# Mutations in an antibody Fv against a CsbD family protein

Our target is a CsbD family protein from Saccharibacillus.

Target sequence: METKVIKGRWNQTQHEAKKQWSKLTEADLAYIDGEKDRLIEKVRERYGHDAEAAELEYKSWASALTTGGNR

Starting Fv, with heavy chain (HC) and light chain (LC) each numbered sequentially: VH: QVQLVQSGAEVKKPGSSVKVSCKASGGTSRFALFSWVRQAPGQGLEYLGWILATGEYTKYNEKFKGRVTITADKSTSTAYMELSSLRSEDTAVYYCARDDTVGAILHGAPYWGQGTMVTVSS VL: DVVMTQSPLSLPVTLGQPASISCRSSQSLEDEDGELSLYWFQQRPGQSPRRLIYKGSKLDSGVPDRFSGSGSGTDFTLKISRVEAEDVGVYYCMQDLKFTYTFGQGTKLEIK

Modelled complex:
């Protein structure tokens, strides 16, 4: 799923992000608001990951997302 | 530049597990993917999964999810692949591969280990 | 899932003649930056796979320039301008666009 689509569908995709990164809080998810840079920022904050590691995690996660209702 | 050396051949009985290691030397990136790919005799290449060399993130081929476990030891630059509940169709050469990414960009697994033959037989 | 389909699966070639291998993907392999997430590998008998071509058309270090890659979107080609005896082996296309690897079935190149 492309970054622009994730932003536009954050109400749907935020639950998938919570499954991927269980340390993200509900406040984190609201702050992120589907923005790639904010998601990476919070993953780095909650997990202590390097920026490059967090970006690889994001890209892999995003590439595996399907449009809503399909698996 | 990067060399990958795998553990030696193994002969296993059905129902058991195997753990193959892959040690990397050389290279400059600490953000690399260790990938595992297998090849049954006379067959093509089949992806199993990968792990960040830091051990922080894994991705599995869904076909093998539940039977394959991939881990990494950052301090020794070594990745491991464990396959459980072995069957005769798991007989294959198991390869590790590595992509030393920069800026989170993949380059199609430029480095490969020598392969580890795993034979599953009664 | 991205499906990679190669043709032919068996390719007998007369020594010194050109060879061409086709690979087709079930979806476009262009990433957000316009780069192709398409690669070609050679596996000589008894050896590990060796990457020949990366990002669709870029030649790996140490690979002879008689090898070339081309194509876009979903259709890709590996060419060998003059086949040599050392080129015997199996050739695979592969994609990594989804941060998983999918290989084509392989093309076995043999000298007639």
């Amino acid at each position: 799923m492309e970054t622009k689509v994730i932003k536009g569908r954050w109400n749907q995709t935020q639950h998938e992000a919570k499954k991927q990164w269980s340390k993200l809080t509900e406040a984190d998810l609201a702050y992120i608001d589907g923005e790639k840079d904010r998601l990476i920022e919070k993953v780095r904050e909650r997990y202590g990951h390097d920026a490059e590691a967090a970006e690889l995690e994001y890209k892999s996660w995003a590439s595996a997302l399907t449009t809503g209702g399909n698996r | 530049q990067v060399q990958l050396v795998q553990s030696g051949a193994e002969v296993k009985k059905p129902g058991s597990s195997v753990k193959v290691s892959c040690k990397a030397s050389g290279g400059t990136s600490r953000f690399a993917l260790f990938s595992w790919v297998r090849q049954a005799p006379g067959q093509g290449l089949e992806y199993l999964g990968w792990i960040l060399a830091t051990g922080e993130y894994t991705k599995y081929n869904e076909k093998f999810k539940g039977r394959v476990t991939i881990t990494a030891d950052k301090s020794t630059s070594t990745a491991y692949m464990e396959l459980s509940s072995l069957r005769s169709e798991d007989t294959a050469v198991y390869y590790c591969a590595r992509d030393d990414t920069v800026g989170a960009i993949l380059h199609g697994a430029p480095y490969w280990g020598q392969g580890t033959m795993v034979t599953v037989s009664s | 899932d991205v499906v990679m389909t190669q043709s032919p699966l068996s390719l007998p070639v007369t020594l010194g003649q050109p060879a061409s291998i086709s690979c087709r993907s079930s979806q476009s392999l262009e990433d957000e930056d316009g780069e192709l997430s398409l690669y070609w590998f050679q596996q000589r008998p008894g050896q590990s796979p060796r990457r020949l071509i990366y990002k669709g058309s870029k030649l790996d270090s140490g690979v002879p320039d008689r090898f070339s890659g081309s194509g876009s979107g979903t259709d890709f080609t590996l060419k060998i301008s003059r086949v040599e005896a050392e080129d015997v082996g199996v050739y695979y296309c592969m994609q990594d666009l989804k941060f998983t690897y999918t290989f084509g079935q392989g093309t076995k190149l043999e000298i007639k």

Every structure and effect we discuss is a model's prediction, and none has been checked by experiment.

## HC A32R and LC K98S

Our first mutant pairs HC A32R with LC K98S, and it is predicted to bind more tightly than the start. The starting Fv cannot be placed reliably on the target. Now HC R32, in CDR-H1, forms a salt bridge with target D50, and LC S98, in CDR-L3, makes a backbone hydrogen bond to target S63. This comparison alone cannot divide the credit. We carry both mutations forward into the reference, our name for the best design so far.

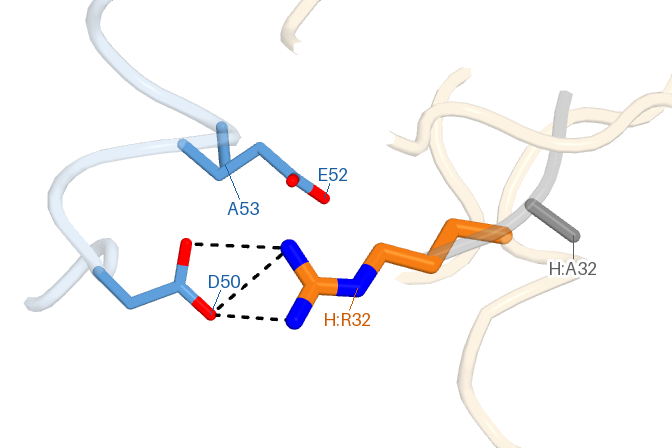
HC A32R near target D50, E52 and A53, with the old binder laid onto the new pose, the old side chain gray, the new one orange and target residues blue. The close-ups each come from a single predicted structure, whose polar contacts are dashed; the text follows the consensus of the predictions, so the two can differ.

## HC V102K

HC V102K, in CDR-H3, is predicted to be advantageous. Valine and lysine both only graze target E52, so direct contacts do not explain the gain. Perhaps a positive charge suits this acidic neighborhood even without a salt bridge. HC K102 joins the reference.

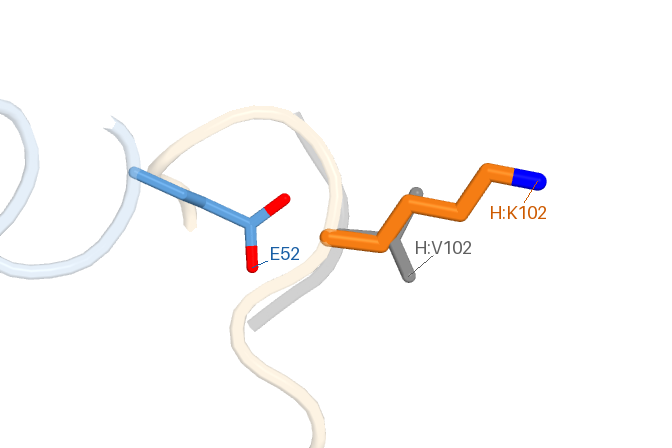
HC V102K beside target E52.

## HC R32A

What if we put the alanine back? HC R32A is predicted to bind far more weakly. The salt bridge to target D50 goes, and the Fv again has no dependable placement. Since only the arginine changes, we can now say that it matters in its own right, probably as a charged anchor.

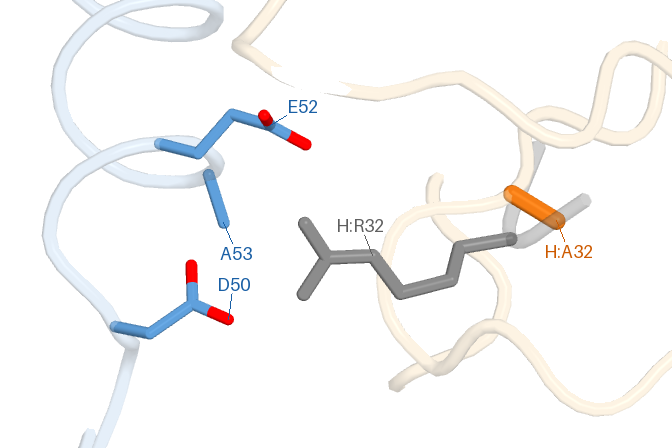
HC R32A laid onto the reference pose, with target D50, E52 and A53.

## HC T58L

Moving to CDR-H2, we find that HC T58L is predicted to be damaging. Either residue makes only marginal contact with target Q20, which leaves the loss unexplained. We keep the threonine.

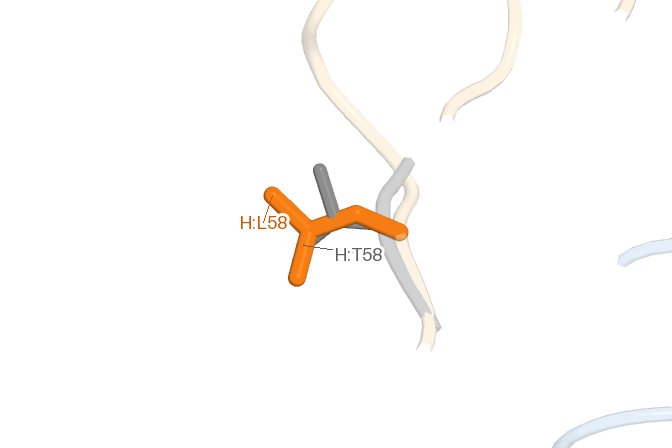
HC T58L, with no target residue close enough to draw.

## LC S98K

Restoring the original lysine with LC S98K is predicted to be tolerated, with binding about unchanged. In the current reference the serine merely brushes target S63, and so does the lysine. This suggests that HC R32 supplies most of our first gain. The reference retains serine.

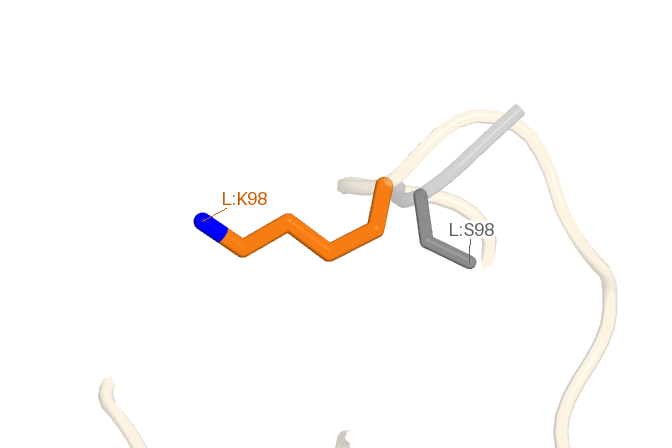
LC S98K, with no target residue near enough to show.

## HC A104N and LC S98Y

Together, HC A104N and LC S98Y are predicted to be severely damaging. In the reference, HC A104 of CDR-H3 nestles against target E55, L56 and K59 and makes a backbone hydrogen bond to that lysine, while LC S98 hardly reaches target S63. The mutant has no convincing bound arrangement. Asparagine may be too large and polar for the alanine's place, although the tyrosine could also contribute.

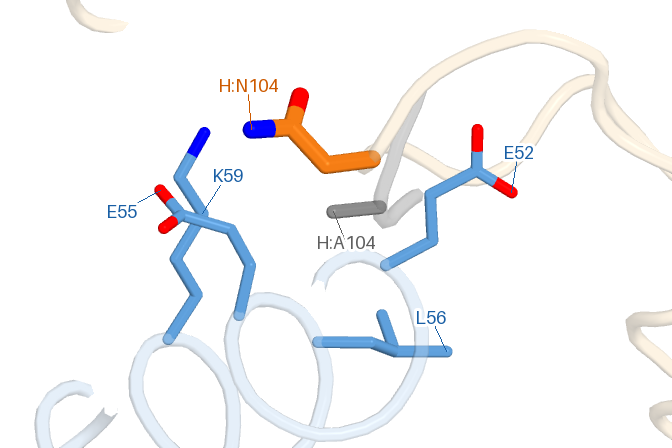
HC A104N among target E52, E55, L56 and K59.

## HC A104G

With HC A104G alone, the Fv is predicted to bind much more weakly. Glycine only skims target E52, E55, L56 and K59, giving up the alanine's packing and hydrogen bond. Elsewhere, HC K102 gains packing against target E52, but HC K59 loses its hydrogen bond to the backbone of target S60. The alanine's methyl group plausibly seats the loop on the helix, and glycine may also make that loop more flexible.

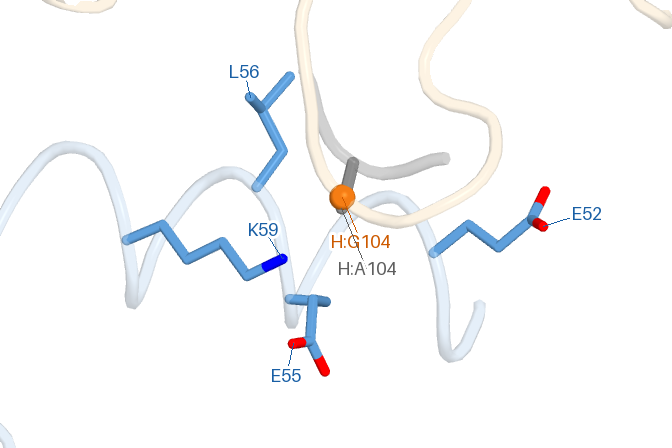
HC A104G with target E52, E55, L56 and K59.

## HC T54S

Back in CDR-H2, HC T54S is predicted to leave binding about where it is. Both residues sit at the edge of contact with target H49, so threonine's extra methyl group seems to contribute little. The reference stays the same.

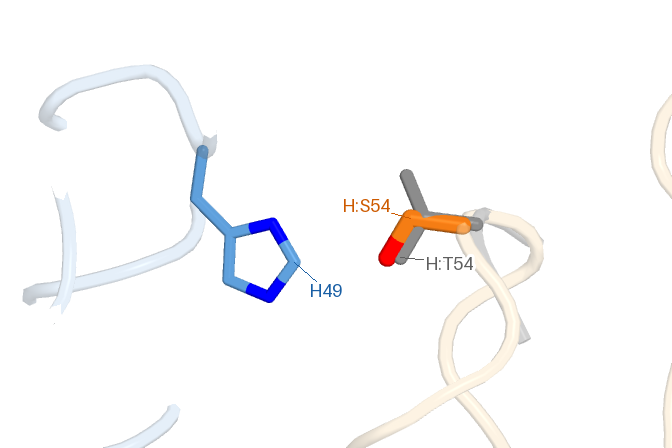
HC T54S next to target H49.

## HC Y57Q

The HC Y57Q mutant is predicted to bind more weakly. This CDR-H2 tyrosine lies against target Q20, W21, E57 and S60, with hydrogen bonds to target S60 and the backbone of target W61. Glutamine keeps only the packing on target E57. A flexible polar side chain apparently offers too little in exchange for those contacts.

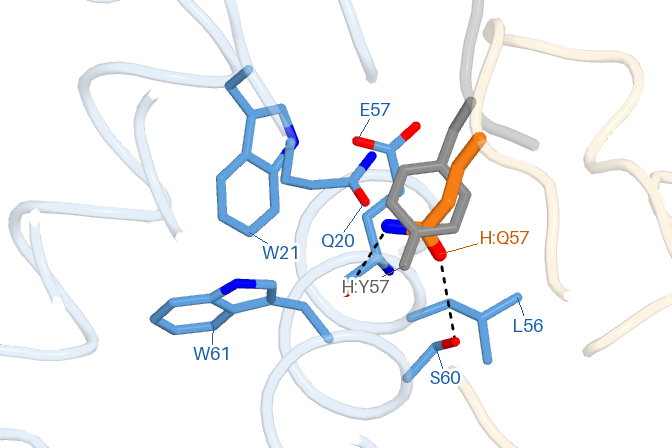
HC Y57Q with target Q20, W21, L56, E57, S60 and W61.

## HC T54H and HC E56S

Combining HC T54H with HC E56S is predicted to be roughly neutral. The histidine rests on target H49, which threonine scarcely reaches, and hydrogen bonds to target E57. Meanwhile, HC position 56 trades a salt bridge with target K23 and packing on target Y47 for a hydrogen bond to target H49. Gains and losses may simply cancel, and neither mutation is carried forward.

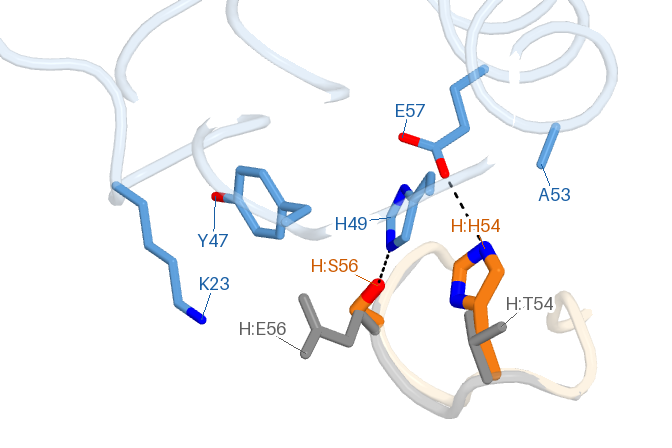
HC T54H and HC E56S with target K23, Y47, H49, A53 and E57.

## HC T54P and LC F99T

Next comes HC T54P with LC F99T, a pair predicted to be highly damaging. HC T54 has little contact to lose, but LC F99, in CDR-L3, spreads across target L56, K59, S60 and S63. The mutant cannot be positioned with confidence. Threonine probably cannot cover the ring's surface, and proline may distort CDR-H2. We cannot separate those effects here.

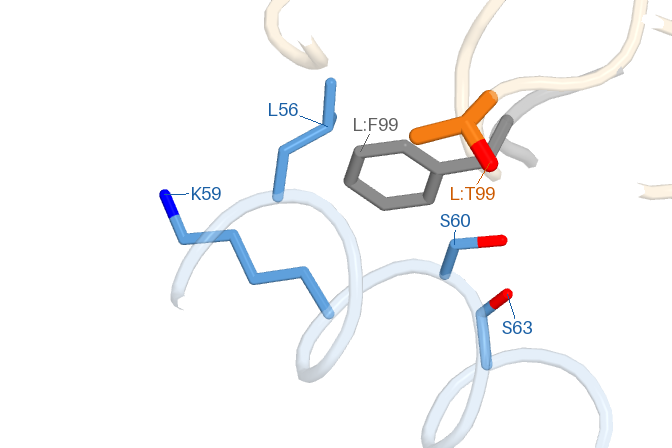
LC F99T laid onto the reference pose, with target L56, K59, S60 and S63.

## HC Y57I

With HC Y57I, the Fv is predicted to bind more tightly. Isoleucine gives up the tyrosine's hydrogen bonds and packs against target H49, A53 and E57. Its neighbors adjust too: HC W50 now meets target L56, and HC L52 shifts from target E57 to A53. LC S98 regains its backbone hydrogen bond to target S63, while HC G103 loses one to target E52.

Why the contrast with glutamine? A compact, branched hydrophobic residue may let CDR-H2 settle onto the helix in a way that neither a polar chain nor a large ring allows. This mutant becomes the reference.

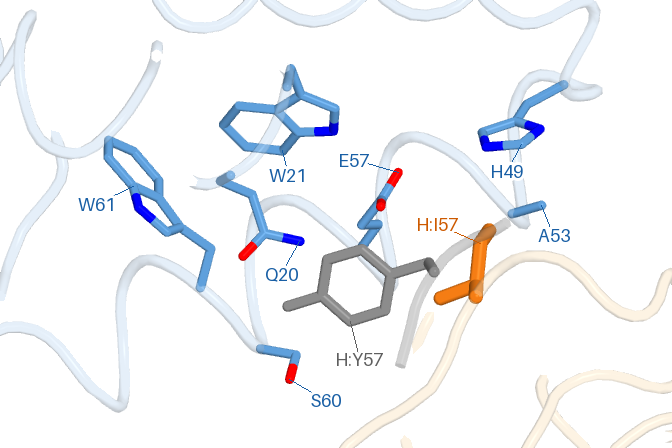
HC Y57I with target Q20, W21, H49, A53, E57, S60 and W61.

## HC A104H and HC I105E

The double mutant HC A104H and HC I105E is predicted to bind far more weakly. In the reference, the alanine fits closely against target E55, L56 and K59, and the isoleucine lightly touches the last two. After mutation, no reliable complex emerges. Histidine may crowd the helix, and glutamate may be repelled by its acidic residues, so either could be responsible.

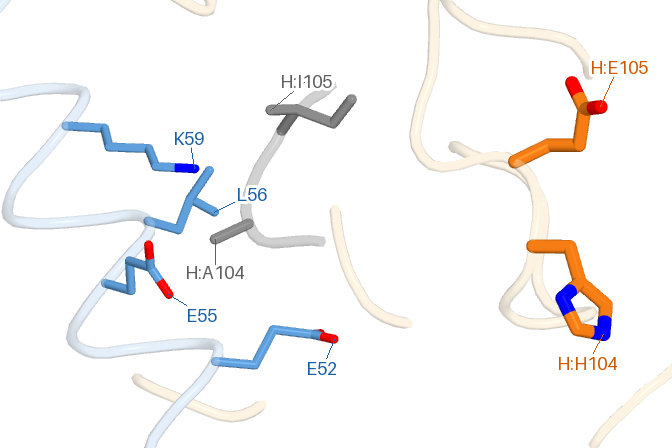
HC A104H and HC I105E laid onto the reference pose, with target E52, E55, L56 and K59.

## HC R32I and HC I57L

HC R32I with HC I57L is predicted to be very damaging. The arginine by now bridges to both target D50 and E52, whereas isoleucine holds no lasting contact. HC L57 packs on target L56 and E57, leaving target H49 and A53.

Target E52 gains packing from HC F31 and a backbone hydrogen bond from HC G103, but loses its hydrogen bond with HC T101. The bonds from HC K59 to the target S60 backbone and from LC S98 to target S63 also go. Given HC R32A, we suspect the missing arginine, though the leucine is not tested alone.

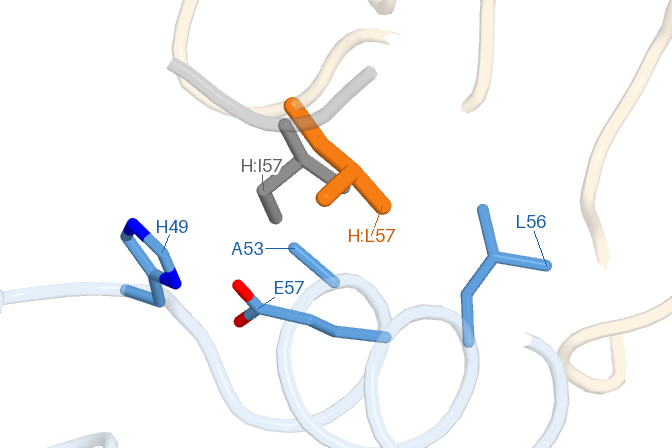
HC I57L with target H49, A53, L56 and E57.

## HC A104G in the HC I57 background

Made in the current reference, HC A104G is again predicted to weaken binding greatly. Close packing and the backbone hydrogen bond give way to glancing contacts with target E52, E55, L56 and K59. HC K102 and HC G103 pick up contacts with target E52, but HC R32 loses its salt bridge there. HC W50 leaves target L56, and HC L52 slips from target A53 back to E57. The alanine appears to help position the other loops as well as its own.

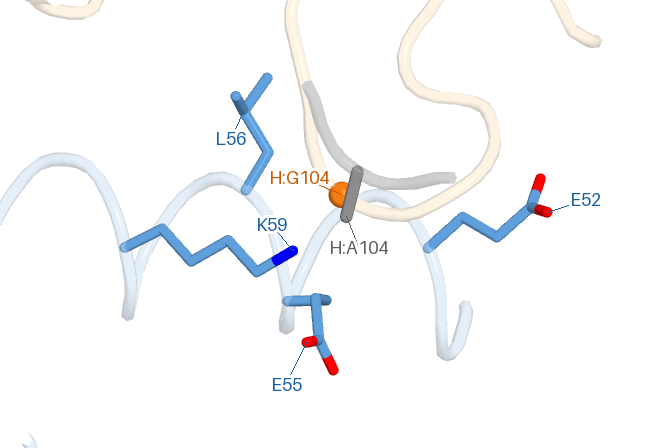
HC A104G in the HC I57 background, with target E52, E55, L56 and K59.

## What this target wants from a binder

Our best design carries HC A32R, HC Y57I, HC V102K and LC K98S. It is predicted to bind far more tightly than the start, with moderate confidence in the modelled interface.

Final sequence: VH: QVQLVQSGAEVKKPGSSVKVSCKASGGTSRFRLFSWVRQAPGQGLEYLGWILATGEITKYNEKFKGRVTITADKSTSTAYMELSSLRSEDTAVYYCARDDTKGAILHGAPYWGQGTMVTVSS VL: DVVMTQSPLSLPVTLGQPASISCRSSQSLEDEDGELSLYWFQQRPGQSPRRLIYKGSKLDSGVPDRFSGSGSGTDFTLKISRVEAEDVGVYYCMQDLSFTYTFGQGTKLEIK

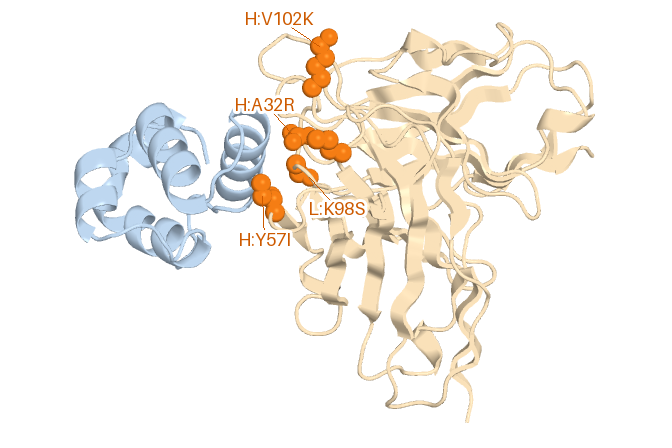
The final complex, with the target pale blue, the binder pale orange and side chains that differ from the start as orange spheres.

The predictions favor positive charge near target D50 and E52: above all an arginine at HC 32, supported by a lysine at HC 102. Along the helix around target A53 and L56, they favor closely fitted hydrophobic groups, with alanine at HC 104 and isoleucine at HC 57. HC W50, HC L52 and the aromatic LC F99 complete that surface, while HC K59, T101 and G103 supply hydrogen bonds, though none of these six is mutated alone.

There appears to be some freedom at LC 98, between serine and lysine, and at HC 54, between threonine and serine. The predictions argue against removing the HC 32 arginine, and against glycine at HC 104, glutamine at HC 57 or leucine at HC 58. With less certainty, because the mutations come in pairs, they also discourage enlarging HC A104, placing glutamate at HC 105 or proline at HC 54, and giving up the ring of LC F99.